Scientist: The target is a lipoic acid-binding regulatory protein from Desulfuromonadales: MTTESVSLQEFPCDYLFKAFGPATAEAAFADRVHAAVNRVTCVSRDALRLRHSRQGSYLCVSIVVYLHNEQQRQRIYQHLRAVEGLKYLL

The starting binder is a nanobody: QLQLVETGGGLVKPGGSLRLSCVVSGFTGPPDEMAWVRQAPGKELEWVSSIDYRDGSTYYEDSVKGRFTISTDNAKNTLYLQMSSLKPEDTAVYYCARIGEDEYGELSIHWGQGTQVTVSS

Computed backbone of the complex, before any changes:
């Protein structure tokens, strides 16, 4: 884990991706998000945090990924943008 | 009319501090969360910090932990980002975002216009 005093380049680092999509009982959207990230780097299902909206209309899937460089971050965004049902990506 | 207005940006030297404000108006209920997101020149949007309006939990991107603090003043409908120990790589336009559901039950995200933060000698 890097310290706050190392300021110029943040890689390697832990980075949080937040994907917003349909809420389902089977967590199918969360599985698609996990699969999309795993196309770039191997991460456990335990890296996901799921949060349903107040009215249940969307699911926010947050996933922390250890990134070595900017290209990995961009590739993950590319795959996440293609996830079926994605409503928004932060 | 639904509105988010950011203020508090400016030019500051490295090691300095700024407090950003986001005044929220026109909404009838609470959001699910609010966030600060920034965009440096030529880069994609980068999430900075979030606050969950249900339980008050706060979350920070790794590079700002210990330097930035997100908070709210519910009486003023204002979201804050207290930034300290600022670095040149913090230079960006900072946006606040309100995430919730609209009157039709759909995901609703509203953005402010952004405020410029420049950290330079």
């Amino acid at each position: 884990m890097t310290t706050e005093s190392v300021s110029l380049q943040e890689f390697p680092c832990d980075y949080l991706f937040k994907a917003f999509g349909p809420a389902t009982a089977e967590a199918a959207f969360a599985d698609r998000v996990h699969a999309a990230v795993n196309r770039v780097t191997c991460v456990s299902r335990d890296a996901l945090r799921l949060r349903h909206s107040r009215q249940g209309s969307y699911l926010c899937v947050s996933i922390v990924v250890y990134l070595h460089n900017e290209q990995q971050r961009q590739r993950i965004y590319q795959h996440l943008r293609a996830v079926e049902g994605l409503k928004y990506l932060l | 009319q639904l509105q988010l207005v950011e203020t508090g940006g400016g030019l500051v030297k490295p090691g300095g501090s700024l407090r950003l404000s986001c005044v929220v108006s026109g909404f009838t209920g609470p959001p699910d969360e609010m966030a600060w997101v920034r965009q440096a020149p030529g880069k994609e949007l980068e999430w900075v910090s979030s606050i969950d309006y249900r339980d008050g939990s706060t979350y920070y991107e790794d590079s700002v932990k210990g330097r930035f603090t997100i908070s709210t003043d519910n009486a003023k409908n204002t979201l804050y980002l207290q930034m300290s120990s600022l670095k040149p790589e913090d230079t960006a336009v900072y946006y606040c975002a309100r995430i919730g559901e609209d009157e039709y039950g759909e995901l609703s995200i509203h953005w402010g216009q952004g405020t410029q933060v420049t950290v330079s000698s």

Where do they meet?

Colleague: The nanobody covers target strands bearing hydrophobic L16, F20 and Y88 and positively charged K18, R49, R51 and K87, along with the target loop from S53 to Y58. Numbering is sequential along each chain, with no antibody scheme. All structures and binding effects here are computed estimates that experiments would have to confirm.

Scientist: Might the D52I variant, in CDR2, be expected to bind more poorly?

Colleague: No; predicted binding is similar. The aspartate's salt bridge with target R51 gives way to isoleucine packing against the same arginine, perhaps an even trade. The starting sequence remains the working design.

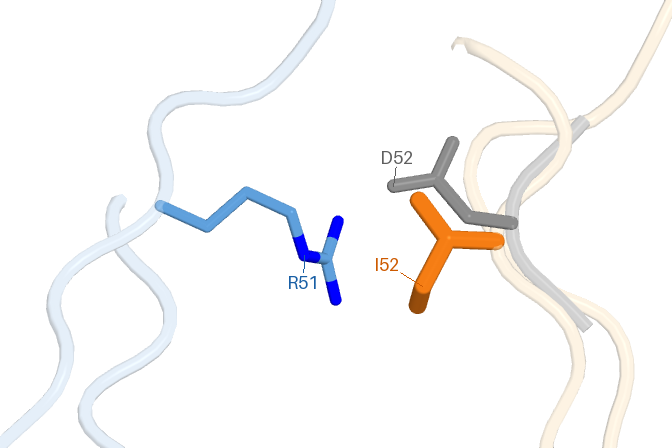
D52I beside target R51, with the old side chain gray, the new one orange and target residues blue. Throughout, dashed lines are the polar contacts of just the one model drawn; the discussion ignores those that don't recur across predictions.

Scientist: Does G100I, in CDR3, improve predicted recognition?

Colleague: No, recognition is expected to worsen. The glycine only grazes target Y58, and the variant cannot be placed reliably. A branched side chain may crowd the loop or restrict its backbone, so G100 stays.

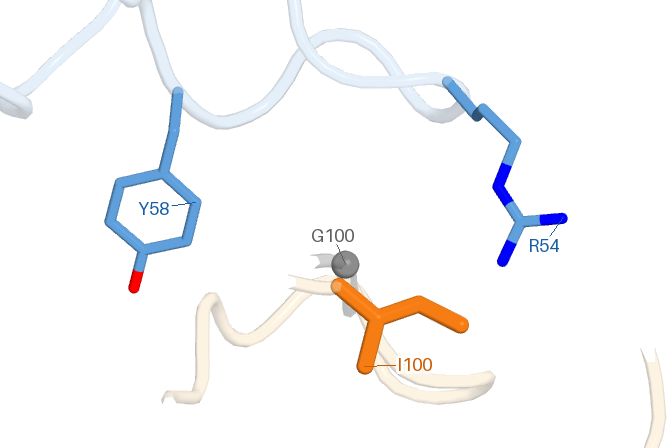
G100I with target R54 and Y58.

Scientist: Should E101S, also in CDR3, make the binder stick better?

Colleague: No, predicted binding is worse. The glutamate nestles into the target loop, hydrogen bonding to S53, S57 and the backbone of R54, Q55 and S57. Serine only brushes that loop, probably too short to reach those partners. E101 stays.

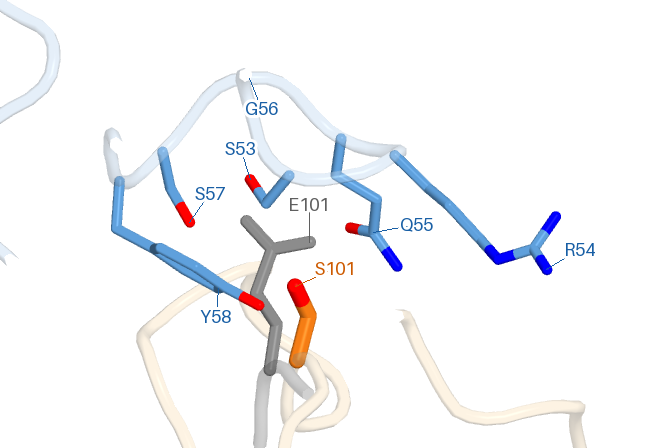
E101S with the target loop from S53 to Y58.

Scientist: Does D102Q reduce the computed affinity?

Colleague: No, the estimate hardly moves. This CDR3 aspartate scarcely reaches target Q55, and glutamine finds no lasting partner, so there seems little to lose or gain. The mutation is not kept.

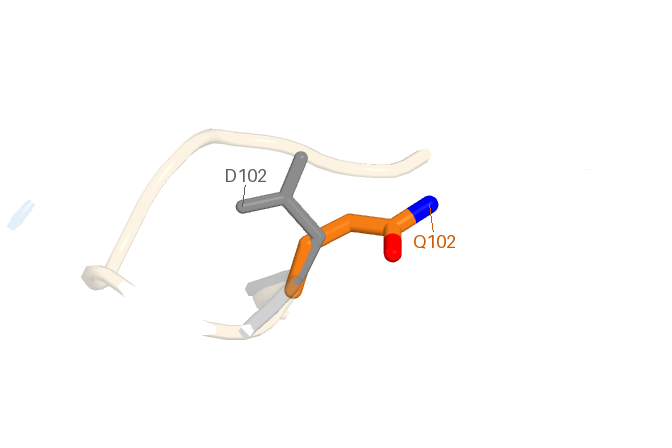
D102Q, with no target residue near enough to be drawn.

Scientist: Might R54K with L107Y be expected to bind more poorly?

Colleague: Yes, poorer binding is expected. Binder R54, in CDR2, hydrogen bonds to the backbone of target H52, while L107, in CDR3, rests against target F20, Y58 and K87. The variant has no dependable placement, and neither mutation can be blamed individually. Both are dropped.

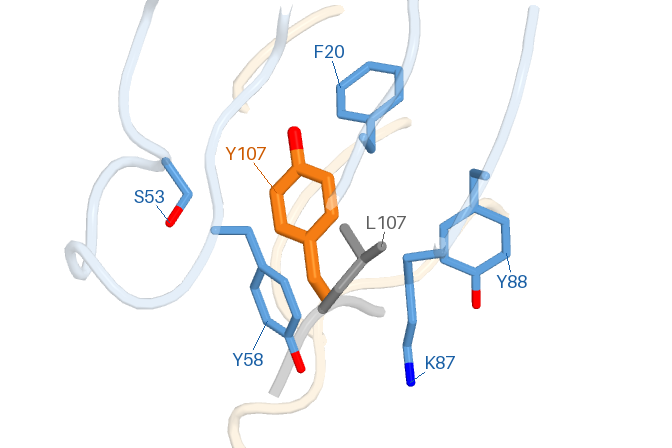
L107Y with target F20, S53, Y58, K87 and Y88.

Scientist: Does G105Q, in CDR3, confer better recognition in the model?

Colleague: Yes, predicted recognition improves, and G105Q enters the working design. Either residue hydrogen bonds through its backbone to target S57, so the contacts do not explain the gain. Replacing glycine might steady the loop.

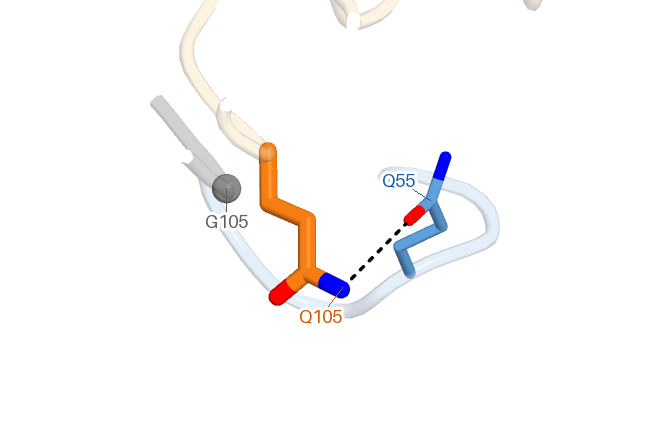
G105Q with target Q55.

Scientist: Would you expect D32Q, in CDR1, to tighten binding?

Colleague: No, predicted binding is far worse, so D32 stays. The aspartate lies against target S53, hydrogen bonds to target Y58, and engages target R54 through a salt bridge and a hydrogen bond to its backbone. With glutamine, no reliable arrangement emerges. A longer, neutral side chain probably fits this polar niche badly.

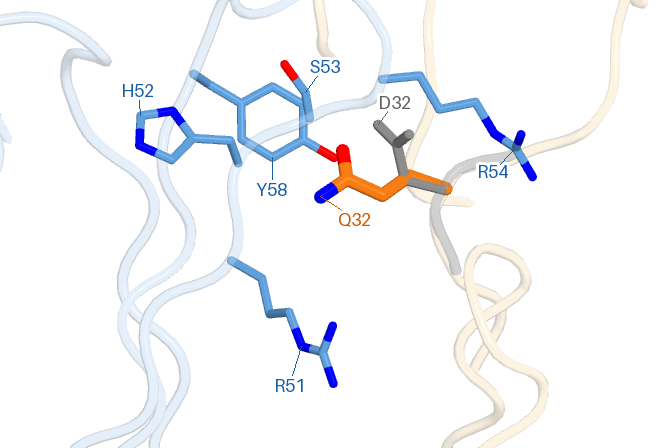
D32Q laid onto the earlier design's pose, with target R51, H52, S53, R54 and Y58.

Scientist: Does Y59E, in CDR2, lower the predicted affinity?

Colleague: No, it raises it, and the working design takes Y59E. Tyrosine leans on and hydrogen bonds to target R49; glutamate instead contacts target L16 and forms a salt bridge with target K18. Matching this positive surface plausibly outweighs the losses elsewhere: binder D62 leaves target D14, and binder E106 loses its salt bridge with target K87.

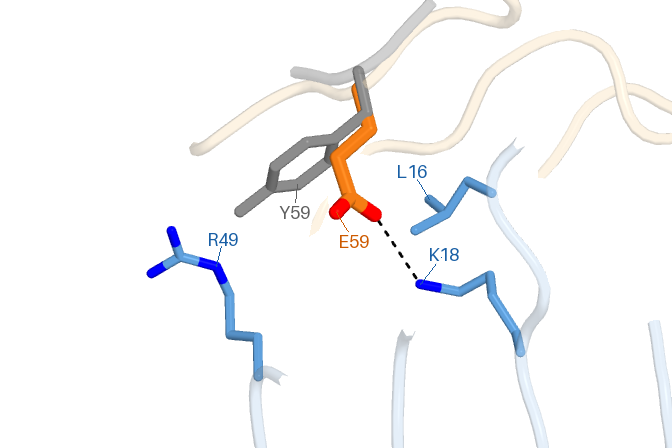
Y59E with target L16, K18 and R49.

Scientist: Might D52I combined with I99F be expected to bind more poorly?

Colleague: No; it is predicted to bind better, and both are carried forward. In CDR3, I99 touches target F20, whereas phenylalanine also reaches target Y88 and L90. I52 again trades a salt bridge for packing against target R51. Since D52I alone made little difference earlier, fuller coverage of the hydrophobic patch is the likelier cause, though I99F is not examined alone.

Salt bridges shift too: binder E33 gains target R51 and binder E106 regains target K87, while binder E44 and D55 lose target R81 and R51, respectively.

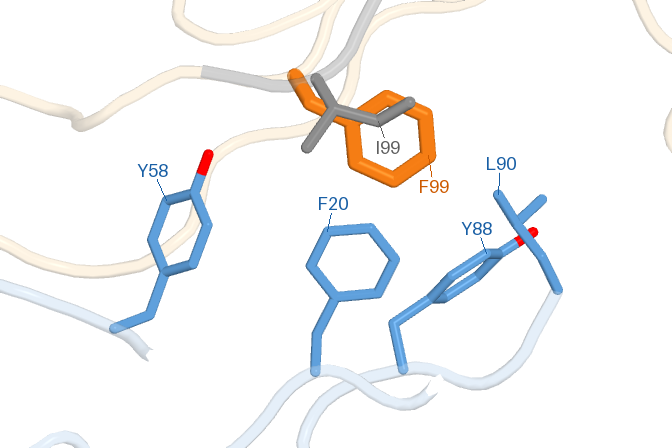
I99F with target F20, Y58, Y88 and L90.

Scientist: Does D32A with S50T improve modelled recognition?

Colleague: No, predicted recognition worsens sharply, and neither is kept. Alanine cannot make the aspartate's hydrogen bonds to target Y58 and the target R54 backbone. In CDR2, S50 skims target K18, while threonine makes no stable contact. Binder E33 also loses its salt bridge with that lysine. Losing the aspartate is a plausible cause given D32Q, but S50T may contribute.

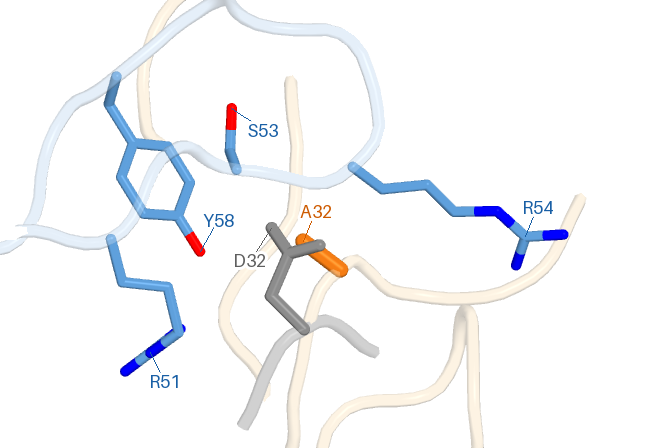
D32A with target R51, S53, R54 and Y58.

Scientist: Should E101Q help the binder stick?

Colleague: No, computed binding is worse, so E101 remains. Glutamine preserves hydrogen bonds to target S53 and S57 but loses those to the backbone of target Q55 and S57. A new bond from binder Q105 to target Q55 apparently does not compensate. Backbone NH groups often cradle a carboxylate, which could explain why similar length is not enough.

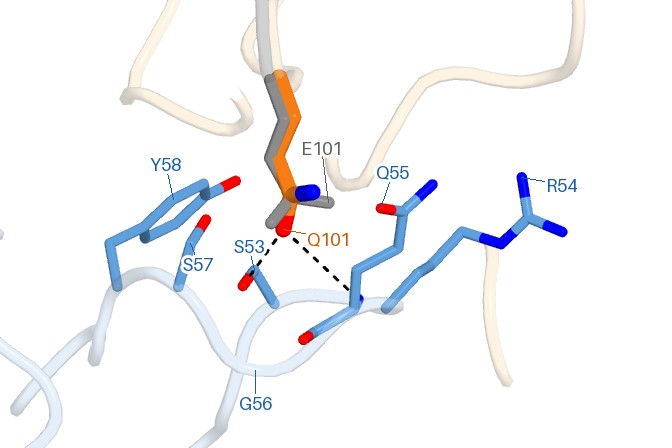
E101Q with the target loop from S53 to Y58.

Scientist: Does P30Q, in CDR1, reduce the expected affinity?

Colleague: No, the prediction is about the same. Proline rests against target R54, whereas glutamine hydrogen bonds to it through its own backbone. Binder E59 loses a salt bridge that it now makes with target R49 in the working design. These changes may balance out, and P30 stays.

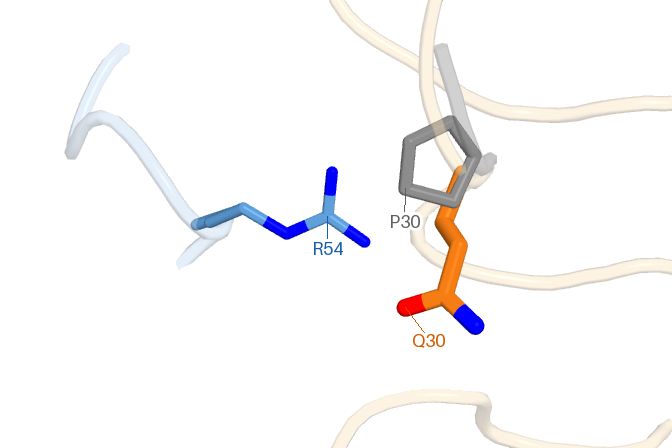
P30Q with target R54.

Scientist: Might E33I, in CDR1, be expected to bind more poorly?

Colleague: Yes, far poorer binding is expected, and E33 is retained. The glutamate forms salt bridges with target K18 and R51. The variant's position is uncertain, but isoleucine cannot offset either charge, which probably explains the loss.

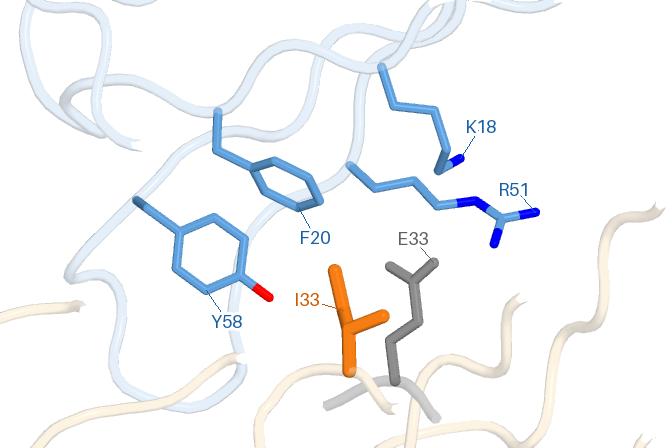
E33I with target K18, F20, R51 and Y58.

Scientist: Do S50R and R54F together improve predicted recognition?

Colleague: No, it becomes much worse, with no trustworthy bound arrangement, and both are dropped. Binder S50 sits near target K18, where arginine might be repelled. Binder R54 hydrogen bonds to the backbone of target H52 and S53, which a phenyl ring cannot do. Either mutation could be responsible.

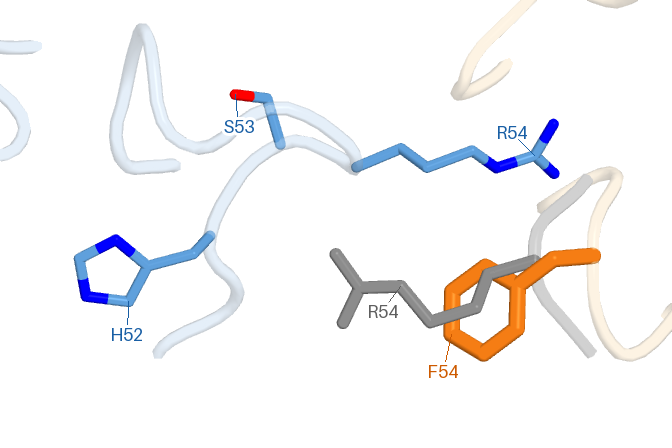
Binder R54F with target H52, S53 and R54.

Scientist: Would you expect E33D with G100I to stick better?

Colleague: No, predicted binding is far worse, so neither is adopted. The shorter aspartate keeps the salt bridge with target R51 but loses target K18, and I100 finds no steady partner. Binder D32 also loses its hydrogen bonds to the target loop, although binder E44 and E101 gain contacts. G100I was already unfavorable alone, so the share due to E33D is unclear.

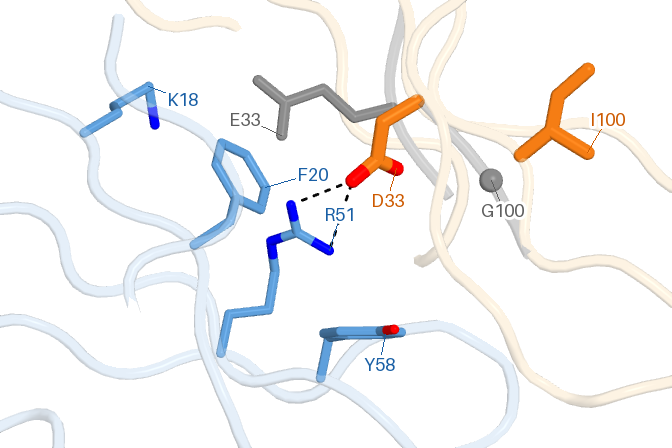
E33D and G100I with target K18, F20, R51 and Y58.

Scientist: Does P30S weaken the computed affinity?

Colleague: No, the estimate stays roughly level. Serine has only a glancing contact with target R54, suggesting that proline's packing there contributes little. The working design is unchanged.

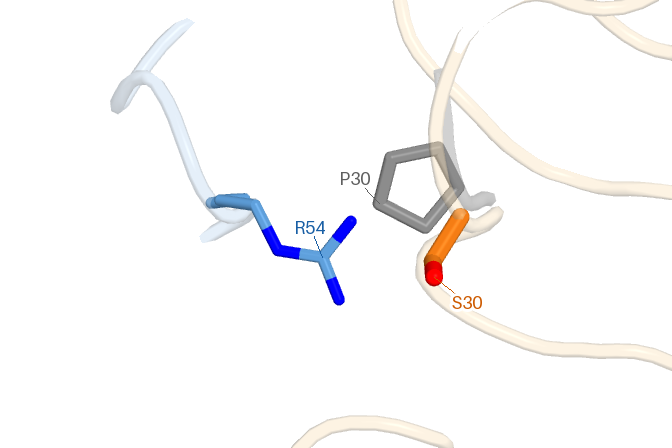
P30S with target R54.

Scientist: Might E101M with L107Y be expected to bind more poorly?

Colleague: Yes, much poorer binding is expected, and the variant cannot be positioned with confidence. Methionine lacks the carboxylate that holds the target loop, while tyrosine may be too bulky for leucine's place among target F20, Y58 and K87. Their effects cannot be separated, and neither is kept.

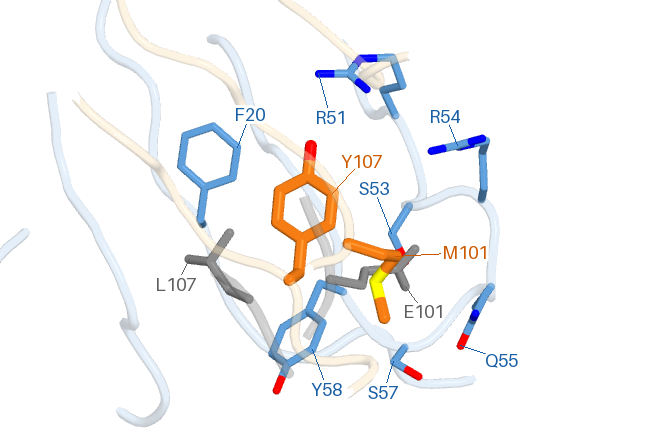
E101M and L107Y with target residues including F20, S53, Q55, S57 and Y58.

Scientist: Which design comes out best overall?

Colleague: The one carrying D52I, Y59E, I99F and G105Q, which has a confidently modelled interface and is predicted to bind far better than the start: QLQLVETGGGLVKPGGSLRLSCVVSGFTGPPDEMAWVRQAPGKELEWVSSIIYRDGSTEYEDSVKGRFTISTDNAKNTLYLQMSSLKPEDTAVYYCARFGEDEYQELSIHWGQGTQVTVSS

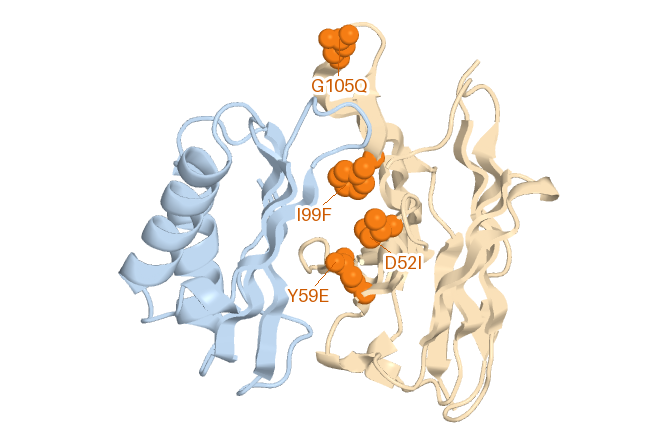
The whole final complex, with the target pale blue, the binder pale orange and side chains that differ from the start as orange spheres.

Scientist: So what does this target want from a binder?

Colleague: The predictions favor well-placed acidic side chains beside a hydrophobic center. Binder D32 and E101 hydrogen bond to the target's S53 to Y58 loop, while binder E33 and E59 pair with the positive patch of target K18, R49 and R51. Aromatic F99 on the binder covers target F20, Y88 and L90, supported by binder W47, L107, I109 and W111. Glutamine is preferred to glycine at binder position 105, for unclear reasons, and positions 30, 52 and 102 tolerate the replacements examined.

The predictions argue against removing the binder's carboxylates at 32, 33 or 101, even for glutamine at 32 or 101, and against a bulky isoleucine at 100. E33D and the mutations of binder S50, R54 and L107 also warrant caution, though the evidence against them comes only from paired changes.